Q: The target is a cadherin-like beta sandwich domain-containing protein from the Telluria group, possibly just one domain of it: MTIVNTHYFNVPVRVFELTTPTYKAYYDYPVVNSTYPKSVIVYELTEAPAGVTFGSVEVTPAGAPFVSSIAAGGRLIILADTDSQSTTEKTYQVAITLTTPTGSVRIDPQIINSPIRR

The starting binder is a nanobody: QVQLVESGGGSVQAGGSLRLSCAASGNTRRLTAMGWFRQGPGKEREGVASIGIHSGRTYYTDSVKGRFTISQDNAKNTIYLQMNSLKPEDTAMYFCAGLAGGNSDRLNPILWDYWGRGTQVTVSS

Here is the predicted structure of the unmutated complex.
């Protein structure tokens, strides 16, 4: 039986409304350094005003080796690294859009650094 | 608590150059970006340039693109603003700012967490 190691990162996200419709987000880990060939990064909305949830997520640049989903009624983003045999270091930006009572709000991206994988 | 100390301001003739520095100290581990803002006489504070400390991504207001360059030295927790081809319209108090999270506008002053005391830049015609 072959056991495959999957590494898990939890990134708590806290969101505050400054003035409508301006939001401030805090990532407990603004940067994740993913040193493992297969990782799952979970963004958890641990504090937010009423009616604010994760609305969408996009990883850039295009073709990034990640599959994403939104779960738990918009309280979680699950981002799975599908692994690559990359010989170069890469930096990915995780762009999160919030759903709010007054519409969608894009916040500054969280960063994933992916060193050379084995 | 983060402390930000600007230096490098002064007076220069139009067309000249200045280089601003901002050193960050204190609890800098949570900083995600640093940037430069300015406030001219009778005007509101406006964003000039910012840089993501980890990503290196830069943002510039339109009026300074091609003339100003933001850069960083992470070993010294320091950012710089190289200002070339200065115009009298660039005259302002220049402030260093630090950001401890994400926000919806990288050049909107209301969203930034830490501020320096400012350094004056004066460009004479």
């Amino acid at each position: 039986m072959t056991i495959v190691n999957t590494h898990y990162f939890n990134v708590p996200v806290r969101v505050f409304e400054l003035t409508t419709p301006t939001y401030k987000a805090y990532y407990d880990y603004p940067v994740v350094n993913s040193t493992y060939p297969k990782s799952v990064i979970v963004y958890e909305l641990t504090e937010a005003p009423a009616g604010v949830t994760f609305g969408s997520v996009e990883v850039t640049p295009a073709g990034a080796p990640f599959v994403s989903s939104i779960a738990a009624g918009g309280r979680l983003i699950i981002l799975a690294d599908t692994d690559s045999q990359s010989t170069t270091e890469k930096t990915y930006q995780v762009a999160i859009t919030l759903t709010t009572p007054t519409g969608s709000v894009r916040i500054d991206p969280q960063i994933i650094n992916s060193p050379i994988r084995r | 608590q983060v402390q930000l100390v600007e230096s490098g301001g002064g007076s220069v003739q139009a067309g000249g150059s200045l280089r601003l520095s901002c050193a960050a100290s204190g609890n800098t581990r949570r900083l995600t970006a640093m940037g430069w803002f300015r406030q001219g006489p009778g005007k509101e504070r406006e964003g000039v340039a910012s840089i993501g400390i980890h990503s290196g991504r830069t943002y510039y207001t339109d009026s300074v693109k091609g003339r100003f360059t933001i850069s960083q030295d992470n070993a010294k927790n320091t950012i710089y603003l190289q200002m070339n081809s200065l115009k009298p319209e660039d005259t302002a108090m220049y402030f260093c700012a630090g950001l401890a999270g994400g926000n919806s506008d990288r050049l909107n002053p209301i969203l930034w967490d830490y501020w320096g005391r400012g350094t004056q830049v004066t460009v004479s015609s």

How does it sit?

A: Mostly through CDR3. Binder G102 and N103 form backbone hydrogen bonds with target A25 and D108, and binder L111 rests on target L18 and T22. Salt bridges join binder R106 to target D108 and binder D113 to target K24. In CDR1 and CDR2, T32 and H54 lie against target P30 and V31.

Numbering runs sequentially along each chain, without an antibody scheme. All structures and outcomes here are computed, not measured.

Q: What does A100L/R106N/D113V do?

A: Binder A100 grazes target K24 and Y26, while binder R106 and D113 supply the salt bridges. The mutant scores below the start and has no reliable pose. Losing both charge pairs is a plausible cause, though the swaps cannot be judged separately.

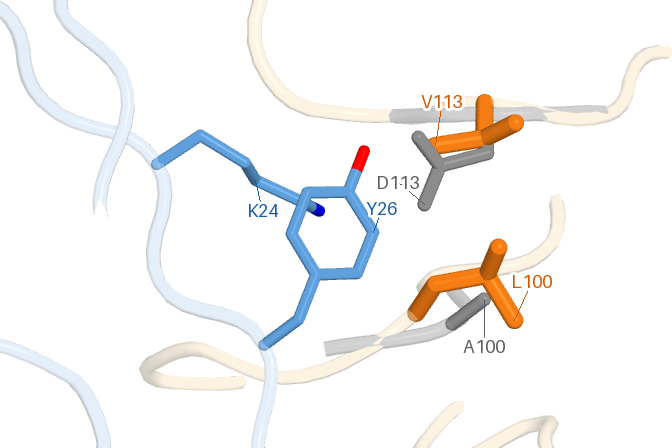
D113V and A100L are overlaid on the earlier pose near target K24 and Y26, with old side chains gray, new ones orange and target residues blue. Dashes in these pictures mark polar contacts in a single prediction; the text follows the consensus of the predictions, so the two can differ.

Q: And G102K/S104T/R106T?

A: Binder G102 pairs with target A25, binder S104 brushes target Y23 and V105 through I107, and binder R106 bridges to target D108. This combination is predicted to bind worse. Its placement is uncertain, but lysine may fit poorly, and threonine cannot preserve the salt bridge.

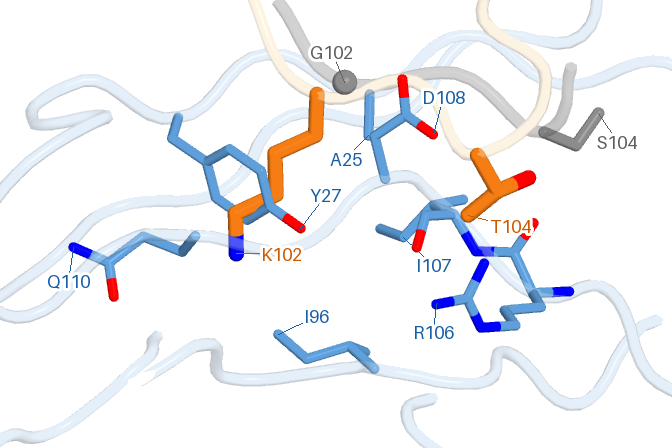
G102K and S104T are overlaid on the earlier pose near target A25, Y27 and D108.

Q: What about G102Q alone?

A: The glycine bonds to target A25 through its backbone. The mutant scores about level with the start, which remains the incumbent, the best design so far. Glutamine keeps that bond and leans on target Y27 and D108, so there seems to be room for a side chain, though filling it is not enough.

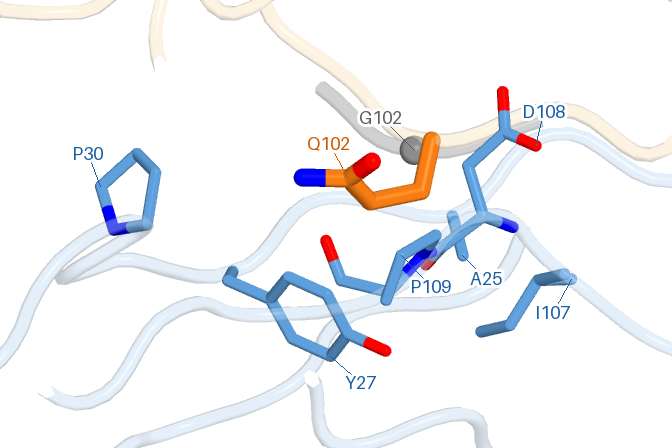
G102Q is shown with target A25, Y27 and D108.

Q: How does H54V fare in CDR2?

A: The histidine lies against target V31. The swap is computed to be favorable and is carried forward. Valine contacts target T91 in this model, and a compact nonpolar side chain may suit these strands better than a polar ring.

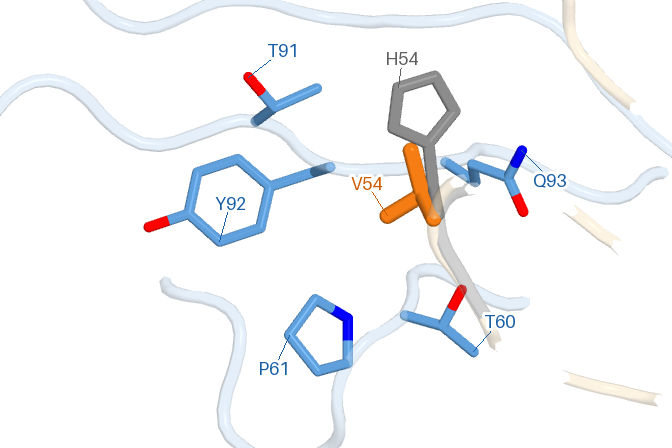
H54V appears near target T91 and Q93, with the old binder overlaid on the new pose.

Q: What happens on adding L99M/G102D/S104T?

A: In the incumbent, L99 grazes target K24 and D108, while G102 and S104 pair with the backbones of target A25 and Y23. The mutant is predicted to bind far better, and all three swaps are kept.

The pose shifts. Binder D102 retains the A25 bond, hydrogen-bonds to target Y27 and the D108 backbone, and nestles against target Y27 and I107. Binder T104 pairs with the backbone of target R106 and lies along target R106 through D108. Binder N103 trades target D108 for the Y23 backbone, and binder M99 only skims target K24.

The new hydrogen bonds and packing probably outweigh placing an acid near target D108, but no single swap can take the credit.

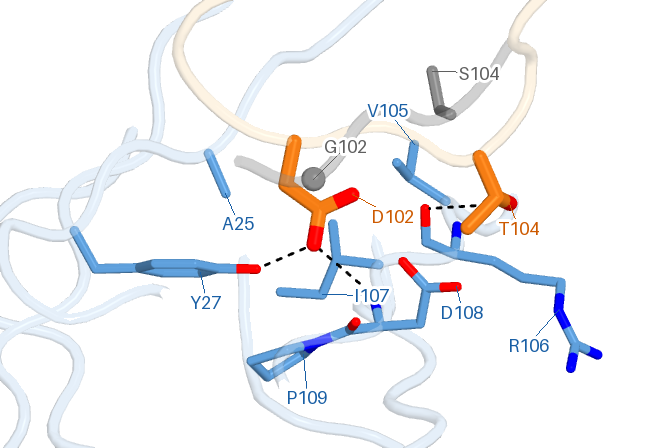
G102D and S104T are shown with target A25, Y27, R106, I107 and D108.

Q: What does T104Y change?

A: The threonine fits along target R106 through D108. Tyrosine scores below the incumbent. It keeps the backbone pairing and packing with target R106 but loses the other contacts, and binder R106 loses its salt bridge to target D108. The ring is probably too bulky to lie as threonine does.

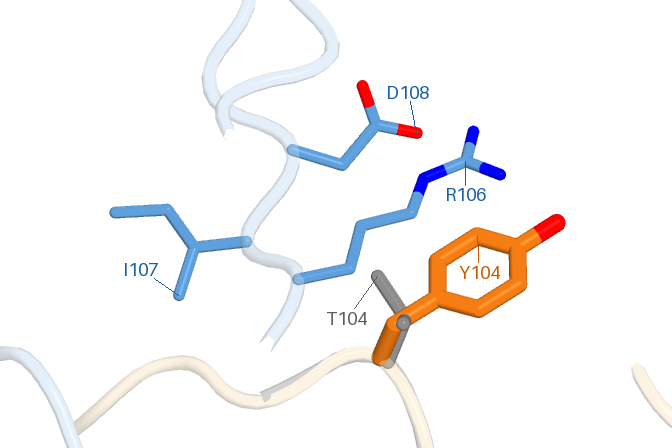
T104Y is shown beside target R106, I107 and D108.

Q: And D102K/R106L/D113F?

A: Binder D102 bonds to target A25, Y27 and D108, and the other two residues form the salt bridges. Replacing them is computed to be strongly unfavorable, with no dependable pose. Reversing one charge while removing two others likely strips away too much polar pairing.

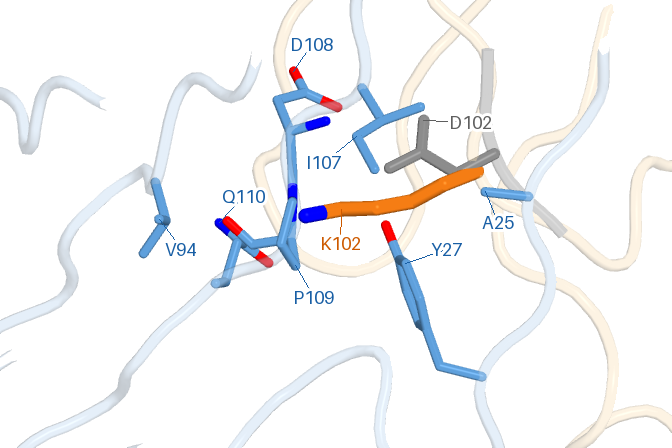
D102K is overlaid on the earlier pose among target A25, Y27 and D108.

Q: What about G52K?

A: This CDR2 glycine has no lasting contact with the target. Predicted binding is essentially unchanged, so the swap is not kept. Lysine forms a salt bridge with target D108, hydrogen-bonds to target Q93 and touches target Q110. However, binder R57 loses its own bridge to D108 and binder A100 loses a backbone bond to target K24, so gains and losses may cancel.

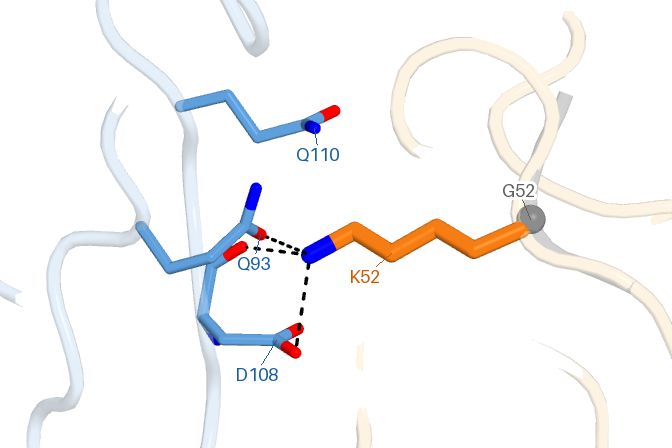
G52K is shown with target Q93, D108 and Q110.

Q: How does T32Y/N103P/L111F do?

A: Binder T32 now lacks a steady partner, binder N103 bonds to the backbone of target Y23, and binder L111 rests on target T22 and K24. The mutant scores far below the incumbent and cannot be placed reliably. Proline may distort CDR3, or the aromatic rings may crowd the interface.

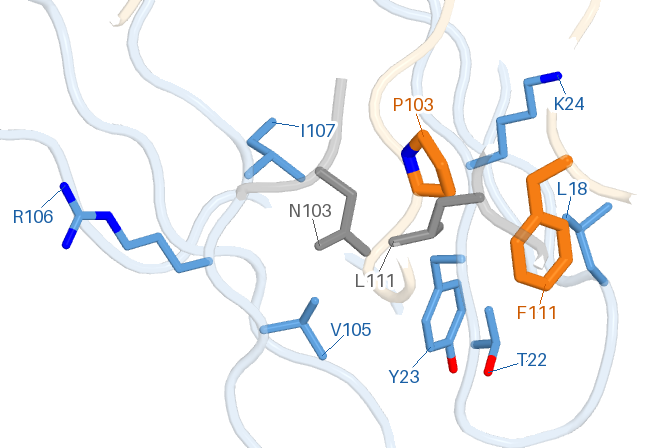
L111F and N103P are shown near target T22, Y23 and K24.

Q: And S55A?

A: The serine only brushes target Q93 and Q110. The mutant scores about the same, and the incumbent stays. Alanine makes equally faint contact, suggesting that the hydroxyl contributes little.

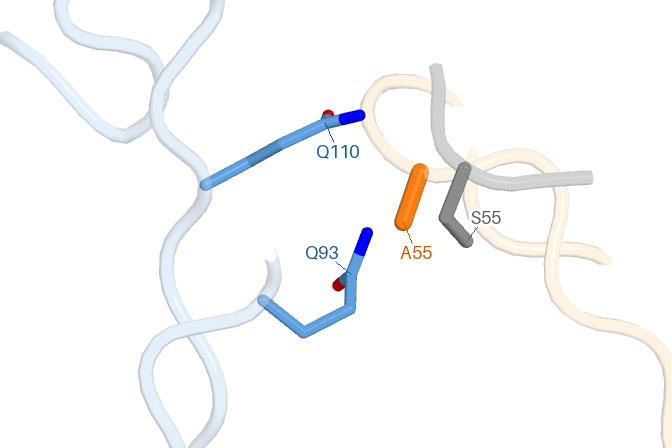
S55A is shown beside target Q93 and Q110.

Q: What does D113N do by itself?

A: The aspartate forms the salt bridge with target K24. This mutant is predicted to bind far worse, and no trustworthy pose emerges. Asparagine is nearly the same size but neutral, which points to the negative charge as what matters here.

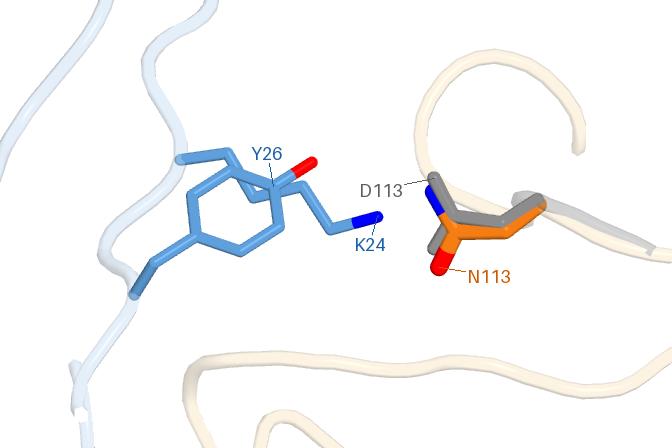
D113N is overlaid on the earlier pose beside target K24 and Y26.

Q: What about S55D/G101D/D113Y?

A: Binder S55 skims target Q93 and Q110, binder G101 skims target K24 through Y26, and binder D113 pairs with K24. The set is computed to be highly unfavorable, leaving the pose unresolved. Given D113N, the missing salt bridge could be enough, so little can be said about the other swaps.

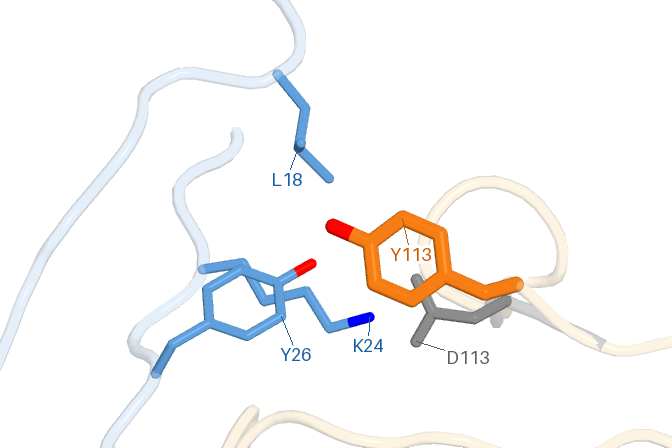
D113Y is overlaid on the earlier pose near target L18, K24 and Y26.

Q: And M99E?

A: The methionine lightly touches target K24. Glutamate scores far below it and yields no reliable pose. The contacts do not explain this, since an acid near lysine looks attractive; perhaps a charge here disturbs the base of CDR3.

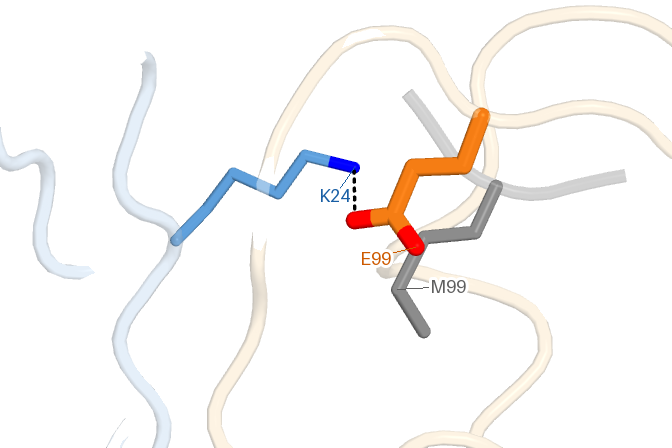
M99E is shown with target K24.

Q: How does D102G/T104Y/I110E fare?

A: Binder D102 and T104 hold the target around Y27 and R106 through D108, while binder I110 lies on target T19. Much worse binding is predicted, with no clear placement. T104Y is already unfavorable alone, and removing the aspartate's bonds and charging a nonpolar contact may add to the cost.

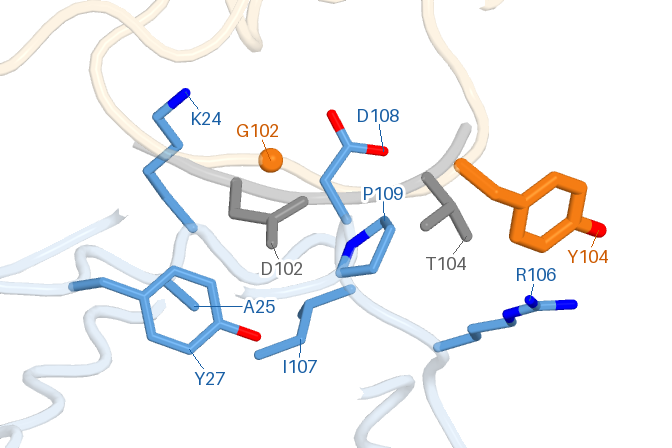
D102G and T104Y are shown with target A25, Y27, R106 and D108.

Q: What does T32I do in CDR1?

A: The threonine has no steady target contact in the incumbent. The mutant is predicted to bind better and becomes the new incumbent. Isoleucine settles against target P30, probably because its larger nonpolar surface suits the proline ring. Elsewhere, binder V54 reaches target I112 and binder D113 regains a hydrogen bond to target Y26, while binder A100 loses its bond to target K24.

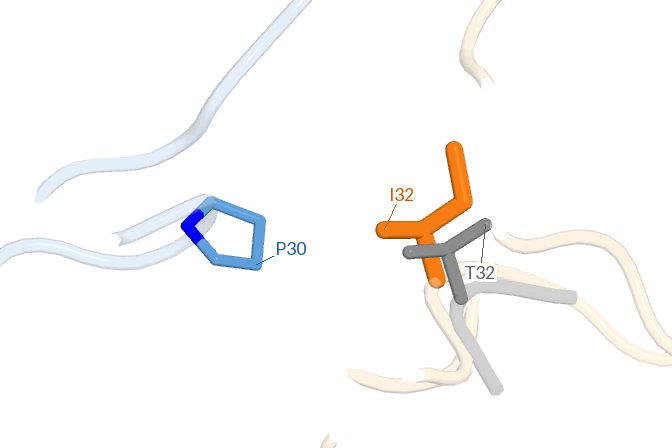
T32I is shown beside target P30.

Q: And V54T/S55R/N103I?

A: Binder V54 sits against target V31, Q110 and I112, binder S55 grazes target Q93 and Q110, and binder N103 bonds to target Y23. Together the swaps are computed to be very unfavorable, and the pose is uncertain. Possible causes are a hydroxyl in a largely nonpolar patch, a bulky arginine and the loss of asparagine's hydrogen bond.

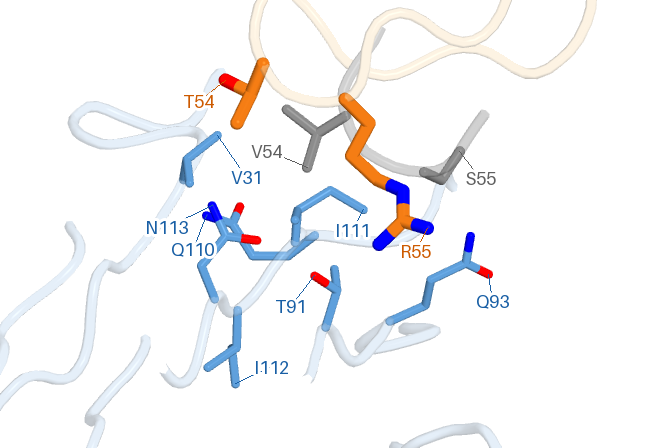
V54T and S55R are shown near target V31, Q93, Q110 and I112.

Q: What about V54Y/D102G/R106Y?

A: Binder V54 occupies that same patch, binder D102 bonds to target A25, Y27 and D108, and binder R106 bridges to D108. The mutant scores far below the incumbent. Binder Y54 touches target V31 and I111, and binder G102 makes only backbone bonds, to target A25 and D108. Binder Y106 hydrogen-bonds to D108 and rests on it, while binder T104 and L111 lose some packing. The new contacts apparently cannot replace the charge pair and the close CDR3 fit.

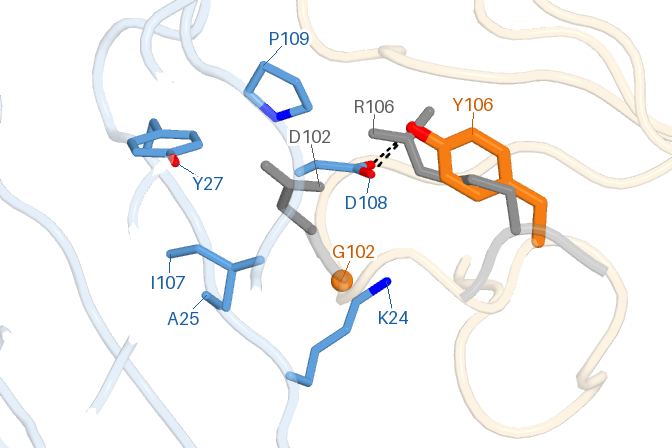
D102G and R106Y are shown with target A25, Y27 and D108.

Q: Which design comes out best overall?

A: The one carrying T32I/H54V/L99M/G102D/S104T, which has a confidently modelled interface and is predicted to bind far better than the start: QVQLVESGGGSVQAGGSLRLSCAASGNTRRLIAMGWFRQGPGKEREGVASIGIVSGRTYYTDSVKGRFTISQDNAKNTIYLQMNSLKPEDTAMYFCAGMAGDNTDRLNPILWDYWGRGTQVTVSS

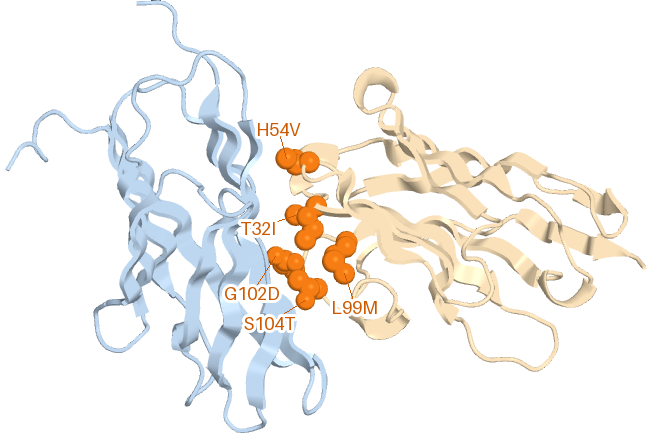
The whole final complex shows the target in pale blue and the binder in pale orange, with side chains that differ from the start as orange spheres.

Q: What does this target want from a binder?

A: The predictions favor a CDR3 that hydrogen-bonds to the target's strand backbones at Y23, A25 and R106, using the short polar binder residues N103, D102 and T104. D102 and T104 arrive together with M99, so their individual shares are unknown. An acid at binder 113, facing target K24, has the clearest support. Binder R106 opposite target D108 and binder L111 on target T22 and K24 also appear useful, though they change only alongside other swaps. Outside CDR3, branched nonpolar side chains are favored: I32 on target P30, and V54 against target V31, Q110 and I112.

In the binder, the predictions argue against neutralizing 113, placing a large ring at 104 or putting an acid at 99. Extra contacts alone, as with K52 or Q102, bring no computed gain.